Mutating a nanobody against a GIY-YIG nuclease family protein

The target was a GIY-YIG nuclease family protein from Bacteroidota, possibly a single domain of the full protein.

Target sequence: MNFYVYIIYSTSRNIFYTGISTNPIKRLQYHNNAKDGFTSHGRPWQLLWSTYIGSRSDAEALEKKIKNLSQQRKIHFMKKYHDGIYDAELFNSLKS

The binder was a nanobody of 123 residues, which began as: QVQLQESGGGLVQAGGSLRLSCTASGRTSSTLAMGWFRQAPGKDREFVAAILLRIVITDNAGSVKGRFTISRDNAKNTVYLQMNSLKPEDTAVYYCAAGRRSTVYRVSEYDYWGQGTQVTVSS

Structure prediction before any mutation:
Amino acid sequence: MNFYVYIIYSTSRNIFYTGISTNPIKRLQYHNNAKDGFTSHGRPWQLLWSTYIGSRSDAEALEKKIKNLSQQRKIHFMKKYHDGIYDAELFNSLKS
Amino acid sequence: QVQLQESGGGLVQAGGSLRLSCTASGRTSSTLAMGWFRQAPGKDREFVAAILLRIVITDNAGSVKGRFTISRDNAKNTVYLQMNSLKPEDTAVYYCAAGRRSTVYRVSEYDYWGQGTQVTVSS
């Protein structure tokens, strides 16, 4: 399986969401069409950071680590692993 | 300030193949996605395929799944649509689009458009 870990950002609520998917493009659309659940309240979402992992279990392990970070620590994480930054203009607007 | 130029359209028999190209020029550094849309006479422009440029992830409309493949040239600002097993219902003007967002399925999500290239599939 070809799993990615991704971080999406809510421009309306200024919050992050972390997930895994074999196709982040489809998963982002799912979040932006969601009518209930956590991500429905943060539409619209944009892809901020993503990395290819491979196995589901390794992707889940990284997802758990990222979810446990505060929002400031998520920004620190993305600075450290800057090759995963997808939307550099959006990211630069967020870091302090 | 992004200009898009499509090429590769034409007339082809059913079952045949074509490869469309789209070259982006201008201020391309903020472009995050590119896509192909098509418009048959009397119909709305519809999604065909898209690519997230920096992670090279793609998706296709269900009607072309398994037949069309979007790809990019890493050395150029060029995106391709490989169209195989063409059918008469694929006849349309094909448009390349580029966007500054990571959302890819709607016409409104793209900021820049090419002039289109005609694809005609004869039976």

Residues are numbered sequentially along each chain, not by an antibody scheme. The site on the target included a helical stretch bearing P24, I25, K26, L28 and Q29, the strand residues Y4, Q46 and L47, and the loop residues N23, Y86 and D87. Of the nanobody's three binding loops, CDR1 lay against target Y86 and D87, CDR2 spanned from Y86 to the helix, and CDR3 met the helix and a strand.

All structures and outcomes described here were computed, and none was measured in an assay. Each mutant was made from the best design so far, called the baseline, and compared with it. Mutations always belong to the nanobody, and target residues are marked as such.

1. The predicted interface of L32Y+R54L was far worse than that of the starting design. L32 in CDR1 and R54 in CDR2 had both rested against target Y86 and hydrogen-bonded to it. The mutant could not be placed reliably on the target, so crowding by the tyrosine and loss of the arginine's hydrogen bond were only possible explanations.

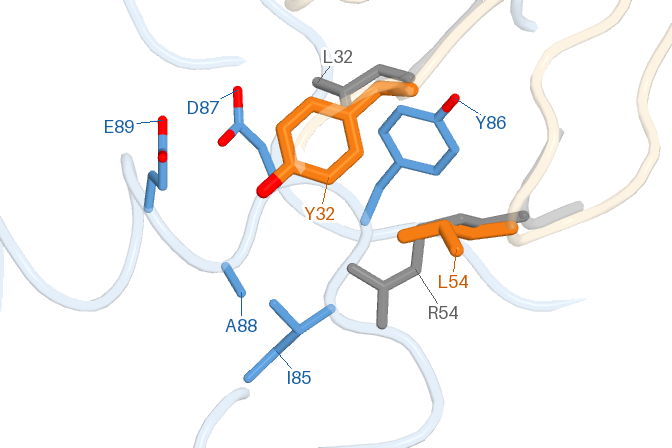
L32Y+R54L is shown near target Y86 and D87, with old side chains gray, new ones orange and target residues blue. Dashes in these pictures mark polar contacts in a single prediction; the description keeps to bonds found in a majority of the models.

2. With S102N+T103W, the modelled association deteriorated sharply. In CDR3, S102 had hydrogen-bonded to target Q46 and the L47 backbone, while T103 leaned on target L28. No dependable binding geometry emerged, perhaps because one or both larger side chains did not fit so close to the target.

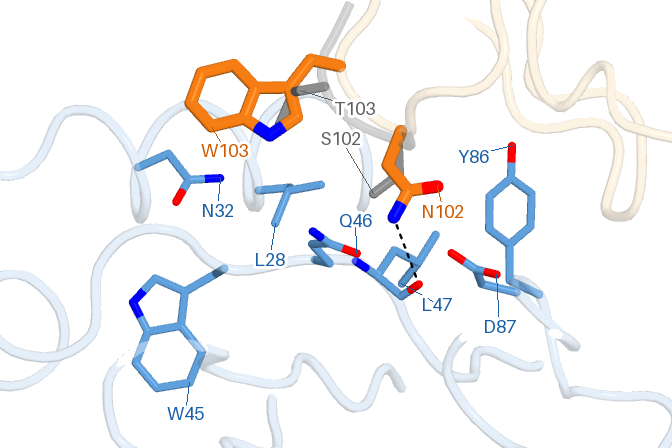
S102N+T103W is shown beside target L28, Q46 and L47.

3. The R54K+T58S form was predicted to grip the target more tightly, and it became the baseline. K54 stayed against target Y86 and hydrogen-bonded to the backbones of both I85 and Y86, where arginine had reached only the latter. S58 kept the backbone bond to target N23, and S102 gained contact with target Y86. Lysine's flexible, charged tip may have suited the loop's carbonyls, although neither mutation was tested alone.

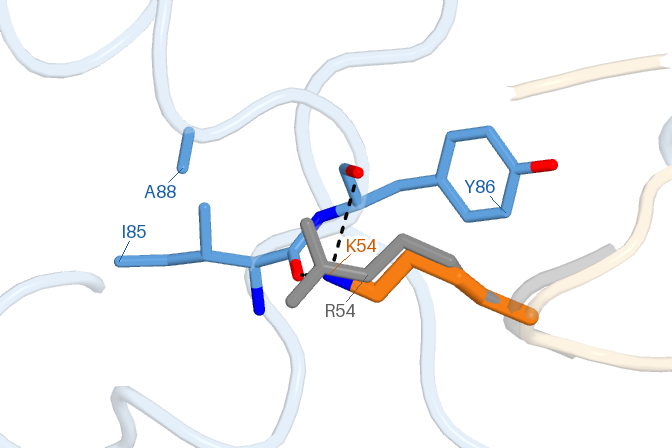
R54K is shown with target I85, Y86 and A88.

4. For S102T+Y105F, the computed interface was much poorer than the baseline's. S102 had bonded to the backbone of target L47, and Y105, also in CDR3, had lain against target Q29. Adding one methyl group and removing one hydroxyl left no credible complex, suggesting that at least one position had exacting requirements.

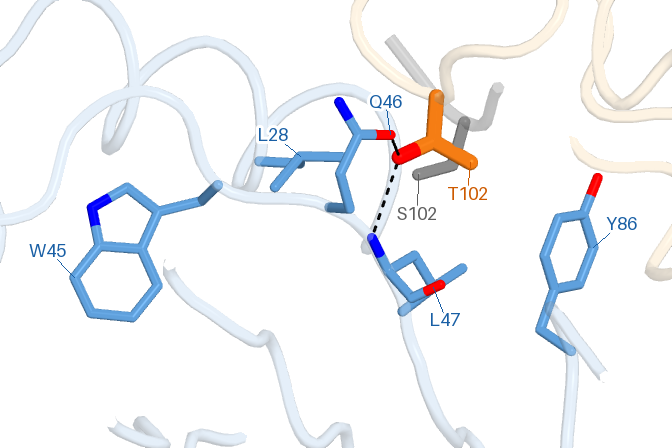
S102T is shown near target Q46, L47 and Y86.

5. With L32T+R100L, the predicted association weakened. T32 kept the backbone bond and packing with target Y86 but lost target D87, which R101 now touched. Position 100 in CDR3 only grazed D87 before and after. Threonine's shorter reach, or the removal of a positive charge near an acidic residue, could have accounted for the loss.

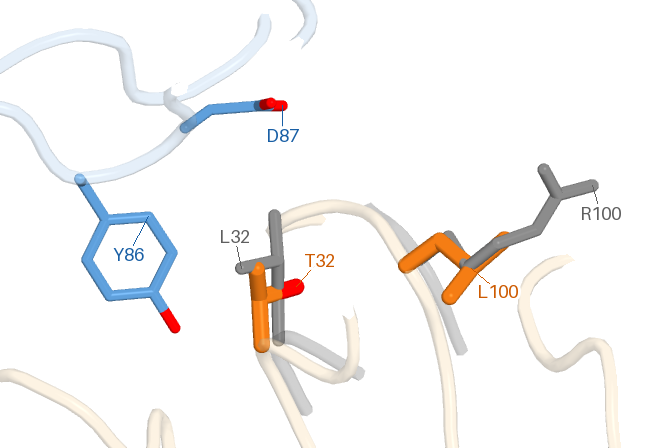
L32T+R100L is shown beside target Y86 and D87.

6. The L32Y+K54G form was expected to hold the target far less tightly. No reliable placement was found. Glycine removed the side chain that had bonded to the backbone of target I85 and Y86. The recurrence of L32Y from mutant 1 cast suspicion on the tyrosine, but position 54 had changed both times.

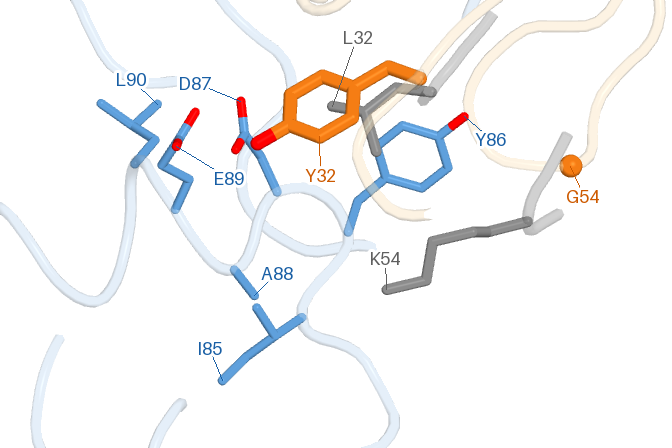
L32Y+K54G is overlaid on the earlier design's pose near target I85, Y86 and D87.

7. The modelled interface of I55L+I57V was better than the baseline's, and both mutations were carried forward. In CDR2, I55 had touched only target Y86, whereas L55 also reached target Y4, P24 and S50. The smaller V57 retained target Y4, N23, P24 and I25. Leucine branches farther from the backbone than isoleucine, which plausibly fitted this largely nonpolar patch, though V57 may also have contributed.

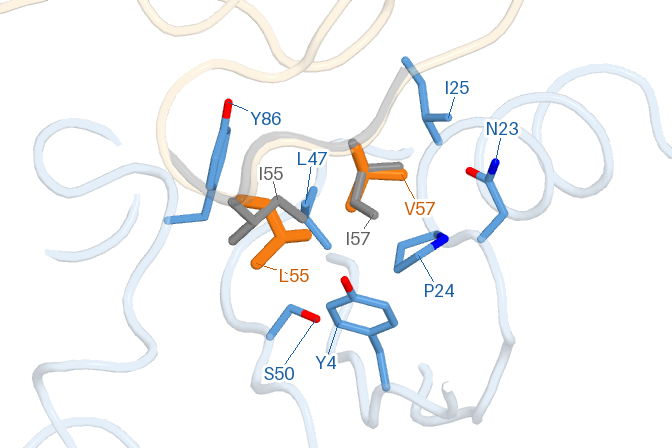
I55L+I57V is shown among target Y4, P24, I25, S50 and Y86.

8. With L52V+Y105F, the computed association fell off steeply. L52 in CDR2 had bridged target I25 and Y86, a span that valine might have been too short to cover. The mutant had no trustworthy bound structure, and since it shared Y105F with mutant 4, the missing hydroxyl was also a candidate.

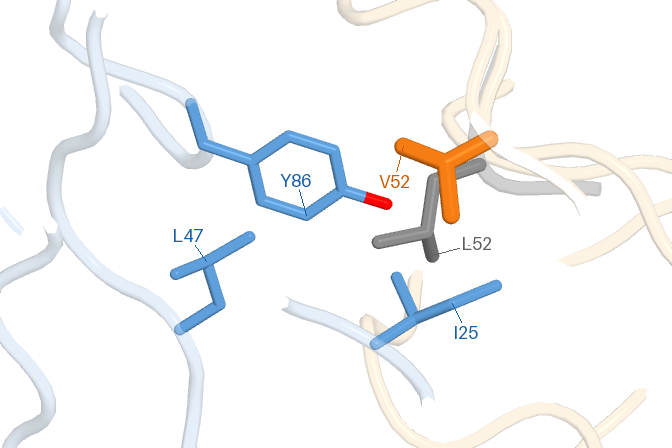
L52V is shown with target I25, L47 and Y86.

9. The L32F+V57I form was predicted to bind much more loosely. F32 kept target Y86 but lost D87, and I57 lost target N23. Although K54 gained a bond to the backbone of target D83, L53 lost its backbone bond to target Y86, and L55 left target Y4 and S50. Earlier baselines had accommodated I57, so the aromatic ring seemed the likelier source of disturbance.

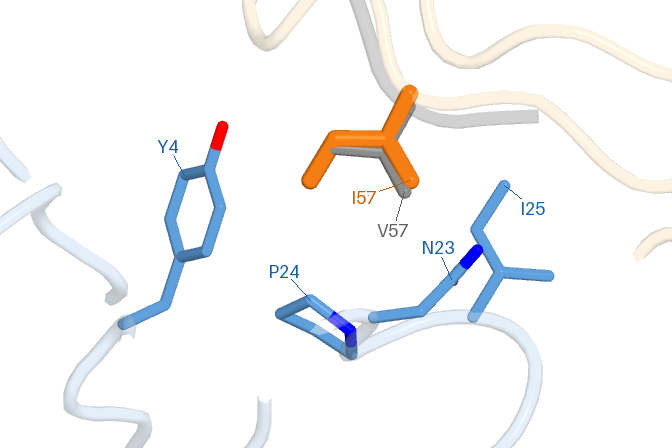
V57I is shown against target Y4, N23, P24 and I25.

10. For L52I+Y105P, the predicted interface was far inferior to the baseline's. No convincing complex was obtained. Proline removed the ring that had met target Q29 and would have constrained the CDR3 backbone, while isoleucine reshaped the side chain between target I25 and Y86.

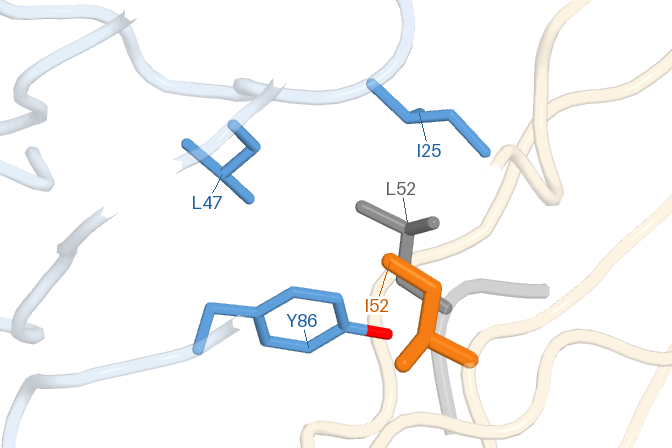
L52I is overlaid on the earlier design's pose beside target I25, L47 and Y86.

11. With A33P+E109D, the modelled association worsened greatly. Neither A33 in CDR1 nor E109 in CDR3 had touched the target consistently, so contacts did not explain why the mutant lacked a well-defined placement. Proline may have distorted the backbone next to L32.

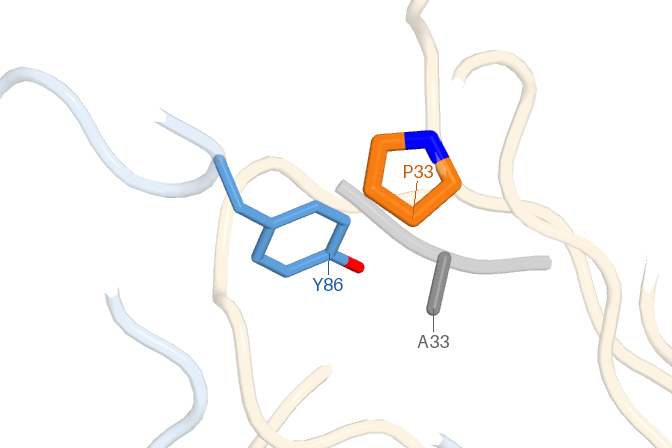
A33P is shown with target Y86.

12. The A33P+L55I form had a far weaker predicted grip. Its position on the target was again uncertain. L55I removed the leucine that had reached target Y4, P24 and S50, but earlier designs had docked with isoleucine there, which pointed toward the proline as the larger problem.

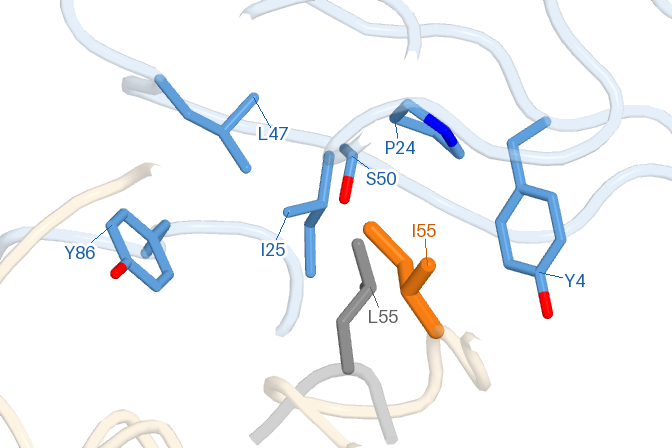
L55I is shown among target Y4, P24, S50 and Y86.

13. The computed interface of L52I+S58V was much worse than the baseline's. Both positions kept their contacts, and K54 gained a bond to the backbone of target D83. However, L53 lost its backbone bond to target Y86, L55 parted from the same tyrosine, and V104 left target I25. Branching close to the backbone at either mutated position may have displaced these neighbours.

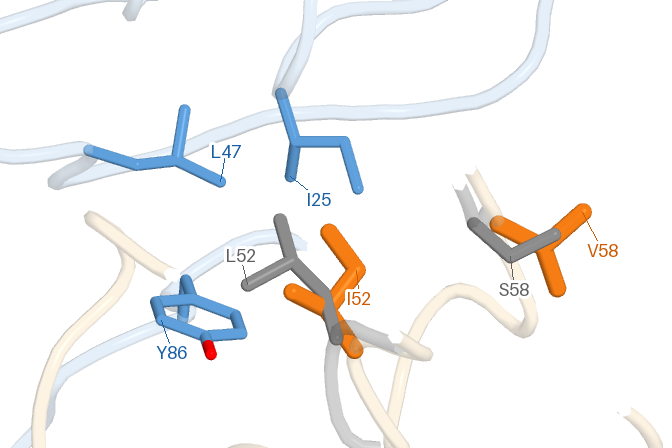
L52I+S58V is shown with target I25, L47 and Y86.

14. With S58G+T103I, the predicted association declined. G58 kept the backbone bond to target N23, but I103 lay on target W45 instead of L28, and S102 lost a hydrogen bond to target Q46. A new contact between D59 and target I25 did not compensate, nor did separating framework K65 from the like-charged target K26. The bulkier isoleucine may have shifted CDR3, or glycine may have loosened CDR2.

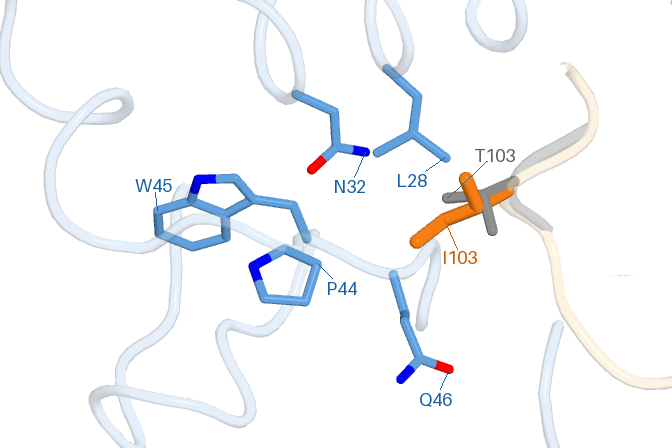
T103I is shown near target L28, W45 and Q46.

15. The T31V+V56P form was modelled as gripping more tightly, and it became the baseline. Position 31 in CDR1 made no lasting contact in either form, and P56 in CDR2 only brushed target Y4, where valine had had no regular partner. L55 lost target S50. These contacts did not explain the gain, although proline might have stiffened CDR2 in a useful shape.

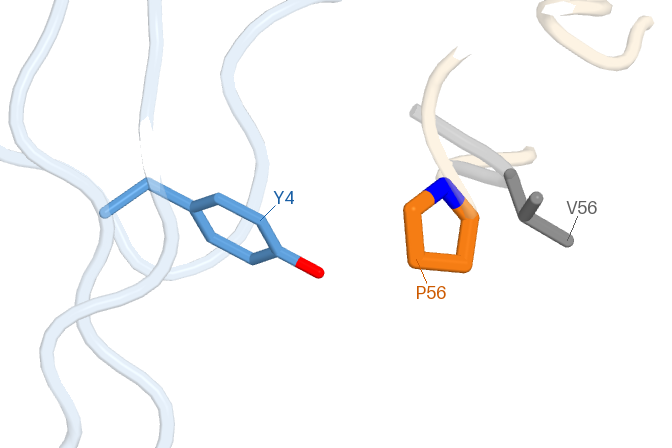
V56P is shown beside target Y4.

16. For R106T+E109D, the predicted interface was about equal to that of the baseline, which was retained. T106 in CDR3 gave up the arginine's hydrogen bond to target N33, and position 109 still had no steady contact. That bond therefore appeared dispensable, and the tolerance of E109D further implicated A33P in mutant 11.

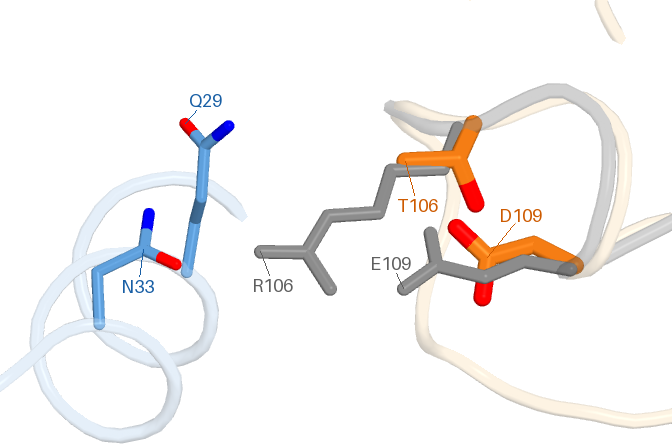
R106T+E109D is shown with target Q29 and N33.

17. With L32D+Y105M, the computed association deteriorated severely. No reliable bound arrangement remained. Aspartate put a negative charge where leucine had touched target Y86 and the acidic D87, and methionine replaced a ring that by then lay across target I25, K26 and Q29. Either repulsion or lost packing could have been responsible.

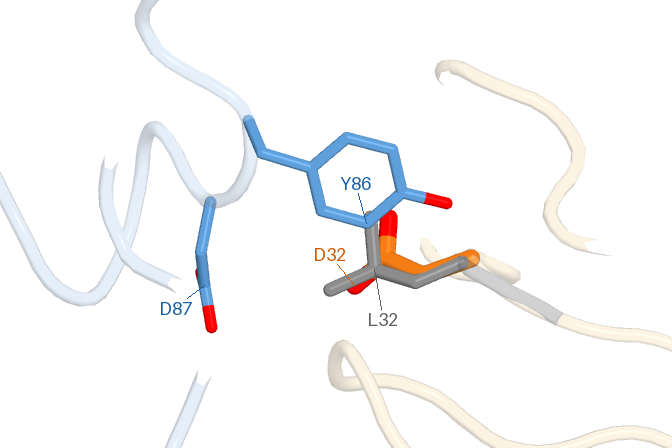
L32D is overlaid on the earlier design's pose near target Y86 and D87.

18. The L52Q+K54V form was expected to grip far less firmly. L52 and K54 had both pressed on target Y86, and L52 also on target I25. The mutant could not be positioned with confidence, possibly because glutamine brought a polar amide into a nonpolar contact or valine lacked lysine's reach.

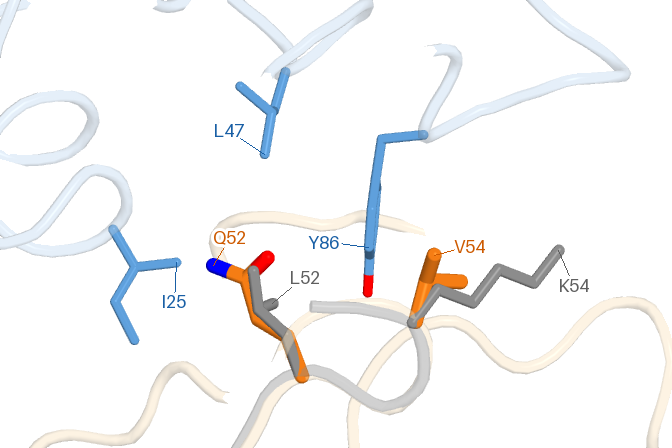
L52Q+K54V is overlaid on the earlier design's pose beside target I25, L47 and Y86.

The best design was mutant 15, which carried T31V+R54K+I55L+V56P+I57V+T58S. It was predicted to bind far better than the starting nanobody, and its interface was modelled with confidence.

Final sequence: QVQLQESGGGLVQAGGSLRLSCTASGRTSSVLAMGWFRQAPGKDREFVAAILLKLPVSDNAGSVKGRFTISRDNAKNTVYLQMNSLKPEDTAVYYCAAGRRSTVYRVSEYDYWGQGTQVTVSS

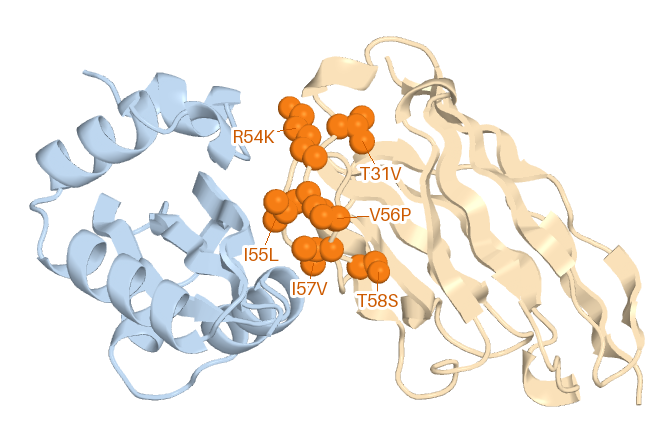
The whole final complex is shown with the target pale blue, the binder pale orange and side chains that differ from the start as orange spheres.

The predictions favored a binder that surrounded target Y86 and I25 with aliphatic side chains of particular shapes. These were leucine at 32, 52 and 55 and valine at 57 and 104, with L55 and V57 also covering target Y4. K54 lay along target Y86, though its earlier hydrogen bonds were absent from the final model. Backbone bonds ran from L32 and L53 to target Y86, and from a small S58 to target N23. V31 and P56 were favored as a pair despite making little contact.

In CDR3, the models favored small hydroxyl-bearing residues, with S102 bonding to target Q46 and L47 and T103 resting on target L28, and a tyrosine at 105 across the helix. R100 formed a salt bridge with target E89 in the final model, while R106 seemed replaceable. The predictions argued against aromatic or acidic residues at 32, proline at 33, enlargement at 102 or 103, and even conservative replacement of L52 or Y105. Because all mutations came in pairs, each of these preferences remained an inference.